The binder covers a patch of a GNAT family acetyltransferase from Maritimibacter, where a loop bearing a tryptophan leads into one helix and a row of arginines lines another. All structures and binding effects here are inferred by computation, and none has been measured.

Target sequence: MRVTRARPWETTVLARILWDFGGEAAWLPRVRTRTEEARLIRRMVRRGWVHVARRGARVVGFIAAGEGEIHALYLLPEARGQGIGQALIAHAQARSPRLGLWAHAANHPARRFYAAAGFRPVSVGASNDERLTEIRFEWEGAA

Starting minibinder, 65 residues: MTLEELYKKFKGSKALRKMKKALKKMGFSEEKLLEIADKLEAKGEKMTPEEFLIKLAVTEILFPD

The predicted pose of the binder on its target:
């Protein structure tokens, strides 16, 4: 398994990974079309922020990290629990002295994952719907 | 031939421009174009050069520069 920069033709598979997660997250209402989500990912790919985990030629997960922020970290279901998420987050941690992210409070697996990776919860975002409440996590690398 | 080699061959090519024009003429919705890309991605290493050309064209139609 290798972590390398996303290639231009990979935008659609990255969008599918994100879209499939949205279908799994019953607590998260969909507010964007599949195409709109794909365009958000495309912009991050163009910025060079996206790195992918590959098994052979197959993309099994990705991380989007830029300007000290983790914007996305997602895996195919069959790739979970194999250290791939840890490899993706470690790649971002090696490239930035500090990282921050927002995780939905209802996304307990993500909250446990980031805590295990050394992120600390530091604040809670305001929300009219408690199911959409987000927690701010921050990490700082050792000097 | 690897996908990277095919990408270098097709990027900016006349073949790619012709494929994009043909796909646009078919009038597919953006959702349908995404479905086409998903089916091609599922082929993985079995994707032929023409199938990769289609996938690349679909990607450029969906995400113009």
């Amino acid at each position: 398994m290798r972590v390398t920069r996303a290639r231009p033709w990979e935008t659609t598979v990255l969008a599918r990974i994100l879209w499939d997660f949205g279908g799994e997250a019953a607590w998260l209402p969909r507010v964007r079309t599949r195409t709109e989500e794909a365009r958000l990912i495309r912009r991050m790919v163009r910025r060079g922020w996206v790195h992918v985990a590959r098994r052979g030629a197959r993309v099994v997960g990705f991380i989007a990290a830029g300007e000290g922020e983790i914007h996305a970290l997602y895996l195919l279901p069959e790739a979970r629990g194999q250290g791939i998420g840890q490899a993706l987050i470690a790649h971002a941690q090696a490239r930035s002295p500090r990282l921050g992210l927002w995780a939905h409070a209802a996304n307990h697996p993500a909250r446990r994952f980031y805590a295990a990776a050394g992120f600390r919860p530091v604040s809670v975002g305001a929300s009219n719907d408690e199911r959409l409440t987000e927690i701010r996590f921050e990490w700082e690398g050792a000097a | 031939m690897t996908l990277e080699e095919l990408y270098k061959k097709f990027k900016g090519s006349k073949a790619l421009r012709k494929m994009k024009k043909a796909l646009k003429k078919m009038g597919f919705s953006e959702e349908k174009l995404l479905e086409i890309a998903d089916k091609l991605e599922a082929k993985g290493e079995k994707m032929t050069p023409e199938e990769f050309l289609i996938k690349l064209a679909v990607t450029e139609i969906l995400f113009p520069d």

At the start, binder L3, E4, Y7 and F52 gather around target W9. The binder's third helix runs across target T12, V13, R16, R34, T35 and R39, and its tail reaches target R42 and R46. Each design is made from the incumbent, the best design so far, and is compared with it.

## Design 1: L56F

If L56F were made in the binder's fourth helix, would you predict a stronger or weaker binder? Weaker, by the computed ranking. L56 only grazes target W9, and with phenylalanine there the binder cannot be placed on the target with confidence. The larger ring may crowd its neighbors, but there are no reliable contacts to show this. The starting design remains the incumbent.

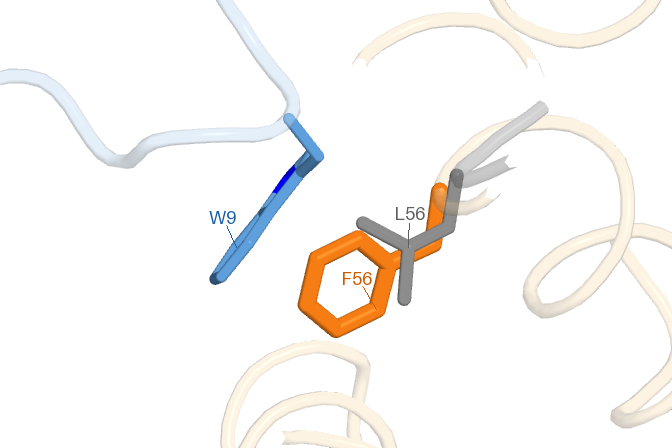
Binder L56F beside target W9, with the old side chain in gray, the new one in orange and the target in blue. These views use one predicted model apiece and draw its polar contacts as dashes; only those that persist from model to model count as bonds in the text.

## Design 2: L3H

Does L3H, in the binder's first helix, give the target a stronger predicted partner than the incumbent? Yes, a stronger partner is predicted. Leucine and histidine both rest against target W9, so the contacts alone do not explain the gain. A flat, polar imidazole may suit the tryptophan ring better than an aliphatic chain does. L3H is carried forward.

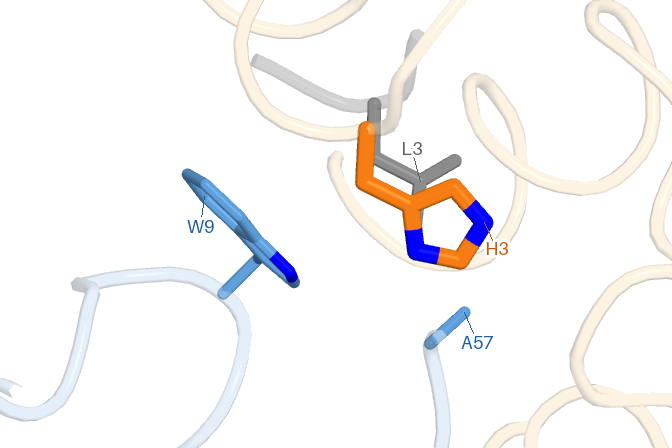
Binder L3H with target W9 and A57.

## Design 3: T59E

Does T59E, in the binder's fourth helix, cost any predicted binding? No, predicted binding improves. T59 only skims target P8, W9 and T12. The longer E59 lies against target W9, T11 and T12, and hydrogen bonds to the backbone of both threonines and the side chain of T12. These threonines sit in the first turn of a helix, where free backbone NH groups probably welcome a carboxylate. T59E joins the incumbent.

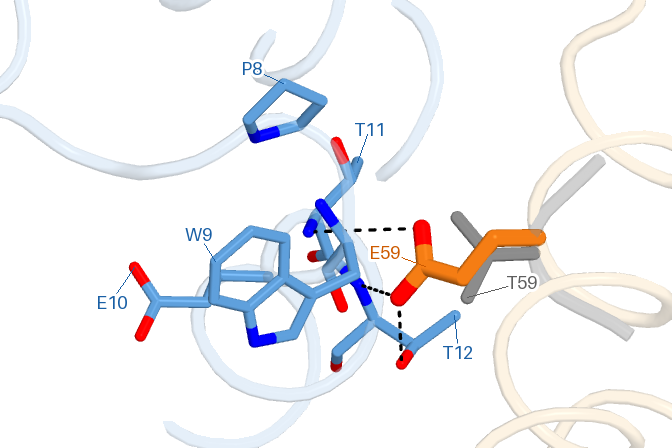
Binder T59E with the target stretch from P8 to T12.

## Design 4: H3I

Is H3I expected to help or harm binding? It harms predicted binding greatly. Isoleucine still touches target W9, but binder E59 loses its packing against target W9 and T11 and its bond to the T11 backbone. A new hydrogen bond from the binder's L62 backbone to target R39 does not make up for this. Isoleucine branches close to the backbone and may shift how the binder sits. H3 stays.

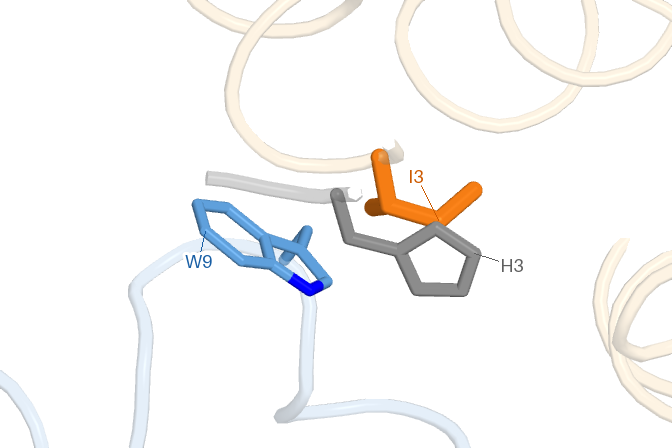
Binder H3I beside target W9.

## Design 5: D65A

Does D65A, at the binder's last residue, weaken the modelled interaction? No, the modelled interaction is essentially unaffected. Although D65 forms salt bridges with target R42 and R46 in the starting model, it only brushes them in the incumbent. Alanine keeps a faint contact with R46, and the binder's F63 backbone gains a hydrogen bond to that arginine. The terminal side chain seems to matter little. The incumbent stands.

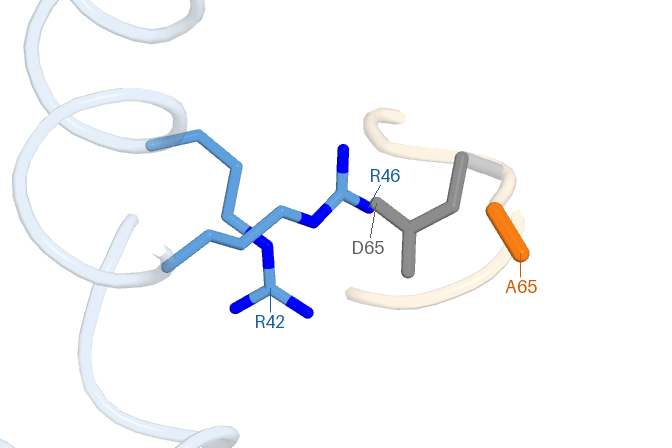
Binder D65A with target R42 and R46.

## Design 6: F52Y

With F52Y in the binder's fourth helix, would you expect a stronger or weaker binder? Much weaker, the prediction says. F52 presses against target W9, whereas the tyrosine design yields no trustworthy arrangement of the complex. The only addition is a hydroxyl, which suggests that the site lacks either room or a hydrogen bond partner for it. F52 is retained.

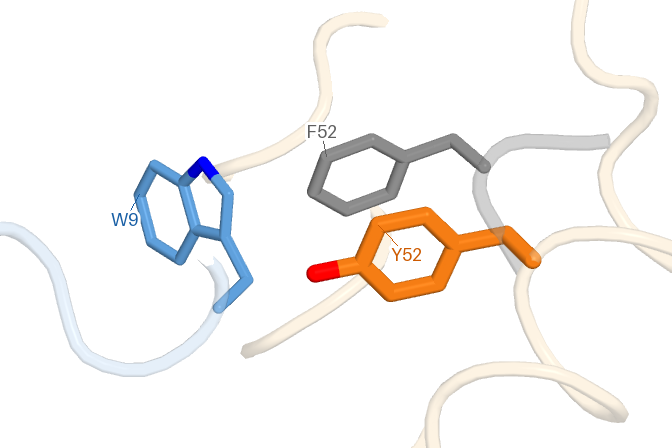
Binder F52Y beside target W9.

## Design 7: E4R and F52S

Do E4R and F52S together give the target a stronger predicted partner? No, a far weaker one is predicted. In the incumbent, binder E4 forms a salt bridge with target R7, and both E4 and F52 touch target W9. The new design cannot be reliably positioned. Arginine could repel target R7, and serine removes an aromatic surface, but their shares of the loss cannot be separated. Neither is kept.

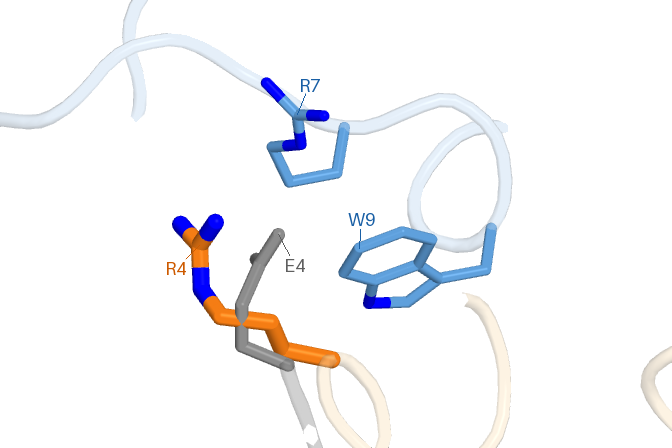
Binder E4R with target R7 and W9.

## Design 8: F63Q

Does F63Q, in the binder's tail, cost anything in computed binding? Yes, much predicted binding is lost. F63 spans two target helices, touching T11 and T12 on one and A38, R39 and R42 on the other. Glutamine keeps the packing with A38 and R42 and hydrogen bonds to T11 and, through its backbone, R42, but lets go of T12 and R39. Polar bonds appear to be a poor substitute for the broad ring. F63 stays.

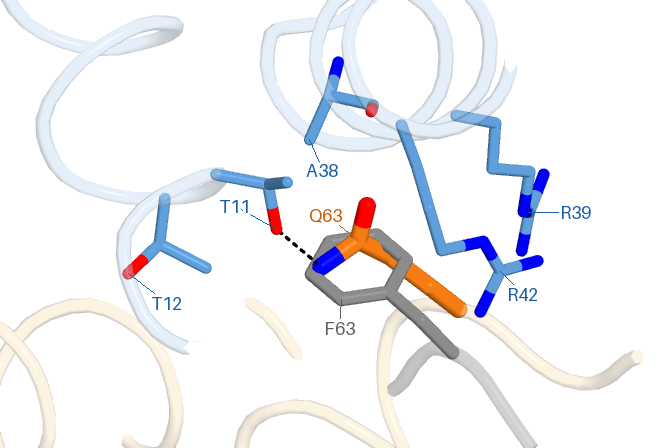
Binder F63Q with target T11, T12, A38, R39 and R42.

## Design 9: E59Q

Plainly put, does E59Q help or harm predicted binding? It harms it, according to the model. Glutamine still lies against target W9, T11 and T12, but bonds to the backbone of P8 and T11, giving up both of glutamate's bonds to T12. Elsewhere, binder E41 gains a hydrogen bond to target T12, and the binder's D38 backbone gains one to target R16. Since glutamine is about the same size, glutamate's charge and bonding pattern probably make the difference. E59 stays.

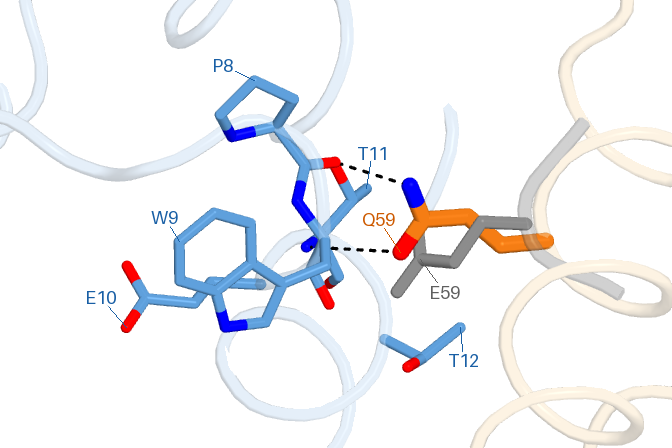
Binder E59Q with target P8 through T12.

## Design 10: E59K

Does E59K weaken the predicted interaction? Yes, the predicted interaction weakens severely. The carboxylate that bonds to target T11 and T12 is gone, and no dependable placement of the binder emerges. Lysine cannot accept hydrogen bonds from backbone NH groups, and its positive charge is likely unwelcome at the start of a helix. The incumbent is unchanged.

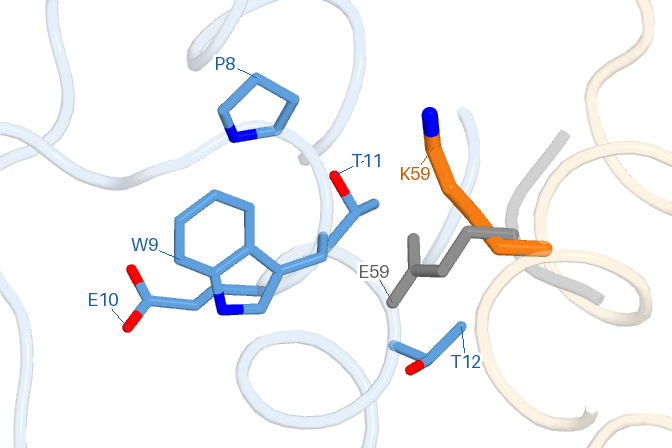
Binder E59K with target P8 through T12.

## Design 11: E30D and E59Q

If E30D and E59Q were made together, would you predict a stronger or weaker binder? Neither; it is predicted to be comparable to the incumbent. In the binder's third helix, D30 keeps the salt bridge to target R39 and adds contact with target T35. Q59 bonds as it does alone, binder L34 reaches target A38, and binder E41 bonds to target T12 and the V13 backbone. Because E59Q alone ranks lower, E30D seems to compensate in this setting. Neither mutation is carried forward from this design.

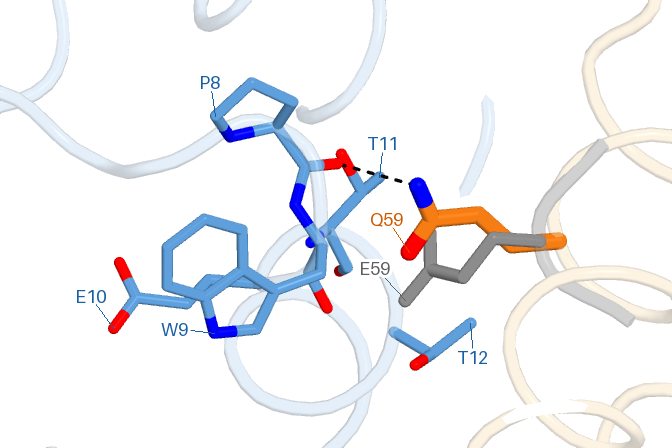
Binder E59Q in the paired design, with target P8 through T12.

## Design 12: E41N

Can you tell whether E41N, in the binder's third helix, makes a stronger predicted partner? Yes, the model favors it over the incumbent. E41 leans on target V13, while the shorter, neutral asparagine hydrogen bonds to target T12. Binder K55 also gains packing against target W9. The amide plausibly has a suitable reach for the threonine hydroxyl. E41N is adopted.

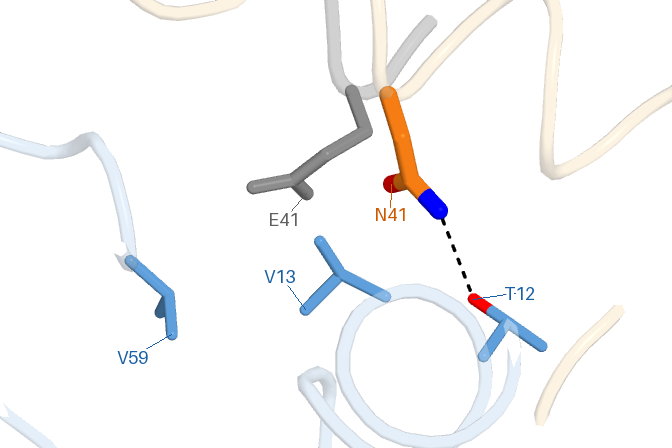
Binder E41N with target T12, V13 and V59.

## Design 13: Y7R

Does Y7R, in the binder's first helix, cost any modelled binding? Yes, the predicted loss is large. Tyrosine covers target P8 and W9, while arginine touches only W9. Binder H3 also loses its contact with W9, and binder E59 loses its packing and backbone bond at target T11, although binder L56 now meets W9. The tyrosine ring may help seat this whole region. Y7 stays.

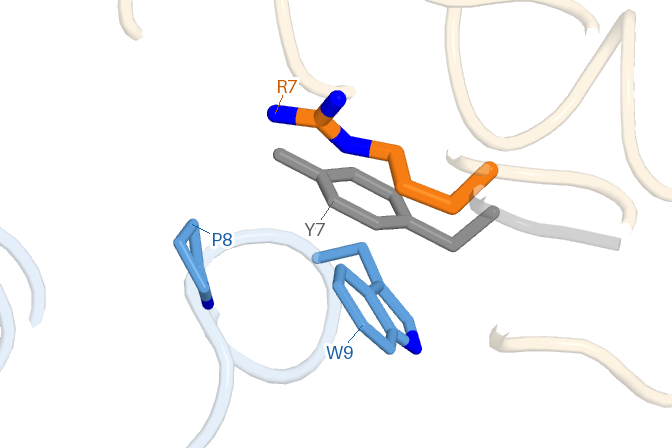
Binder Y7R with target P8 and W9.

## Design 14: E30D and K55L

Are E30D and K55L together expected to help or harm binding? They help predicted binding. Binder D30 touches target T35 and pairs with target R39, just as E30 does in this incumbent. In the fourth helix, binder K55 lies against target W9 and bonds to its backbone, whereas leucine only grazes target W9 and T12. These contacts do not explain the gain, and neither mutation can take sole credit. Both enter the incumbent.

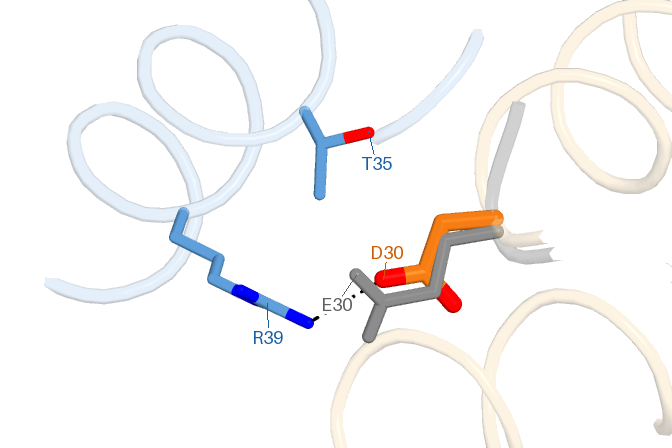
Binder E30D with target T35 and R39.

## Design 15: F63Y

Does F63Y weaken the computed interaction? Yes, it is predicted to be weaker. Tyrosine preserves the ring's contacts with target T11, A38, R39 and R42, but loses T12 and gains no hydrogen bond. An unpartnered hydroxyl may displace the ring a little. Together with F63Q, this suggests a preference for a nonpolar ring here. F63 is retained.

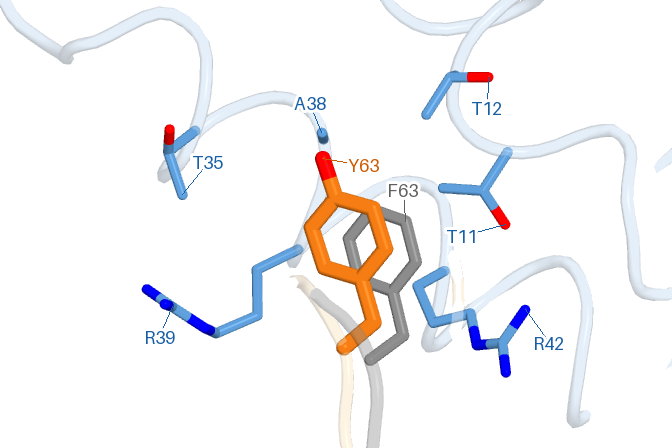
Binder F63Y with target T11, T12, T35, A38, R39 and R42.

## Design 16: N41L

Would you expect N41L to give a stronger or weaker binder? Weaker, in the prediction. In this incumbent, N41 both hydrogen bonds to target T12 and touches target V13. Leucine touches both, but its side chain cannot form the bond. A short polar group seems to serve better than either leucine or the longer glutamate. N41 stays.

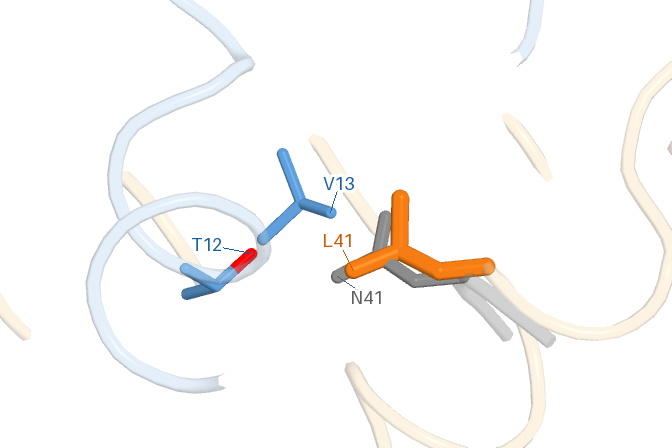
Binder N41L with target T12 and V13.

## Design 17: D30S

Does D30S offer the target a stronger predicted partner than the incumbent? No, the two are computed to be about equal. Serine keeps the contact with target T35 and loses the salt bridge to target R39. That bridge apparently adds little, as is common for charge pairs exposed to water. The incumbent keeps D30.

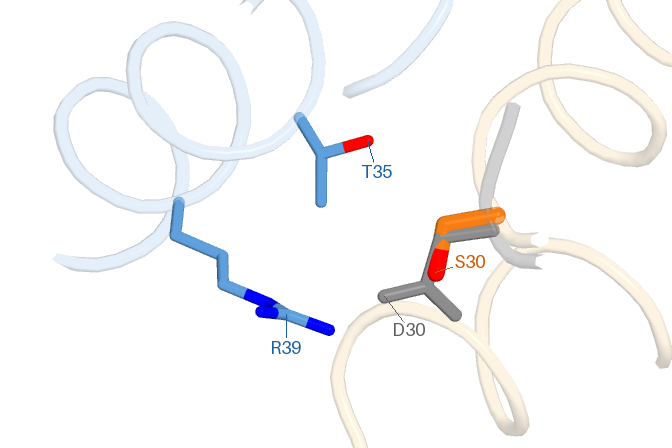
Binder D30S with target T35 and R39.

## Design 18: L34F and E59N

Do L34F and E59N together cost any predicted binding? Yes, predicted binding falls. In the third helix, binder F34 adds target T12 and A38 to leucine's contacts with target R34 and T35. Binder N59 bonds to target T12 and the W9 backbone but no longer reaches T11. Binder D30 trades its packing on target T35 and its bridge to R39 for a hydrogen bond to T35, and binder E45 loses its bond to the target's A57 backbone. Either mutation could be responsible, and neither is kept.

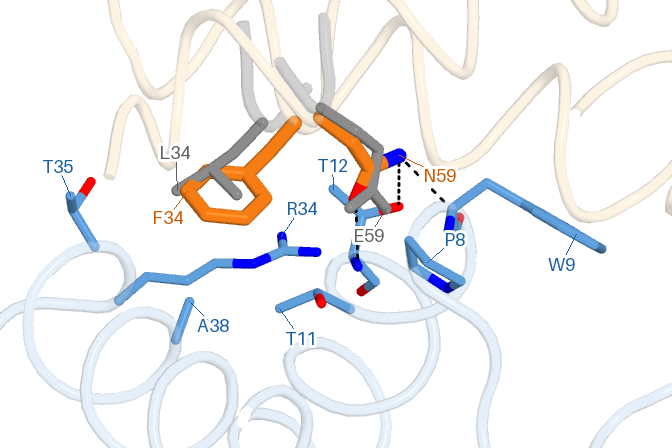
Binder L34F and E59N with target P8, W9, T11, T12, R34, T35 and A38.

## The final incumbent

The best overall is design 14, which carries L3H, E30D, E41N, K55L and T59E. It is predicted to bind far better than the start, and its interface is modelled with confidence.

Final sequence: MTHEELYKKFKGSKALRKMKKALKKMGFSDEKLLEIADKLNAKGEKMTPEEFLILLAVEEILFPD

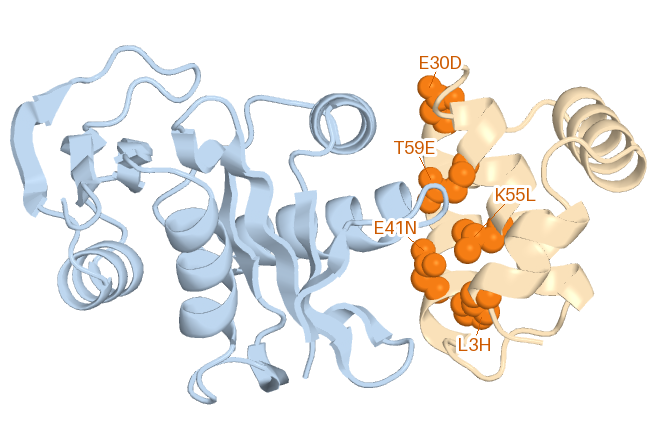
The whole final complex, with the target in pale blue, the binder in pale orange and the side chains that differ from the start as orange spheres.

## What this target wants

The predictions favor rings around target P8 and W9: histidine at binder position 3, tyrosine at 7 and phenylalanine at 52, with binder E4 nearby pairing with target R7. At the start of the adjoining target helix, they favor glutamate at binder position 59 to bond with T11 and T12, and asparagine at binder position 41 to bond with T12. Between the two target helices, they favor phenylalanine at binder position 63.

The acidic side chains at binder positions 30 and 65 appear less important, since either can be replaced by a small neutral one with little predicted change. Binder L55 is supported only in combination with D30.

The predictions argue against adding a hydroxyl at binder position 52 or 63, replacing a ring with isoleucine at 3, arginine at 7 or glutamine at 63, and enlarging 56 to phenylalanine. At binder position 59 they favor keeping the negative charge: neutralizing it alone lowers predicted binding, and reversing it lowers it far more.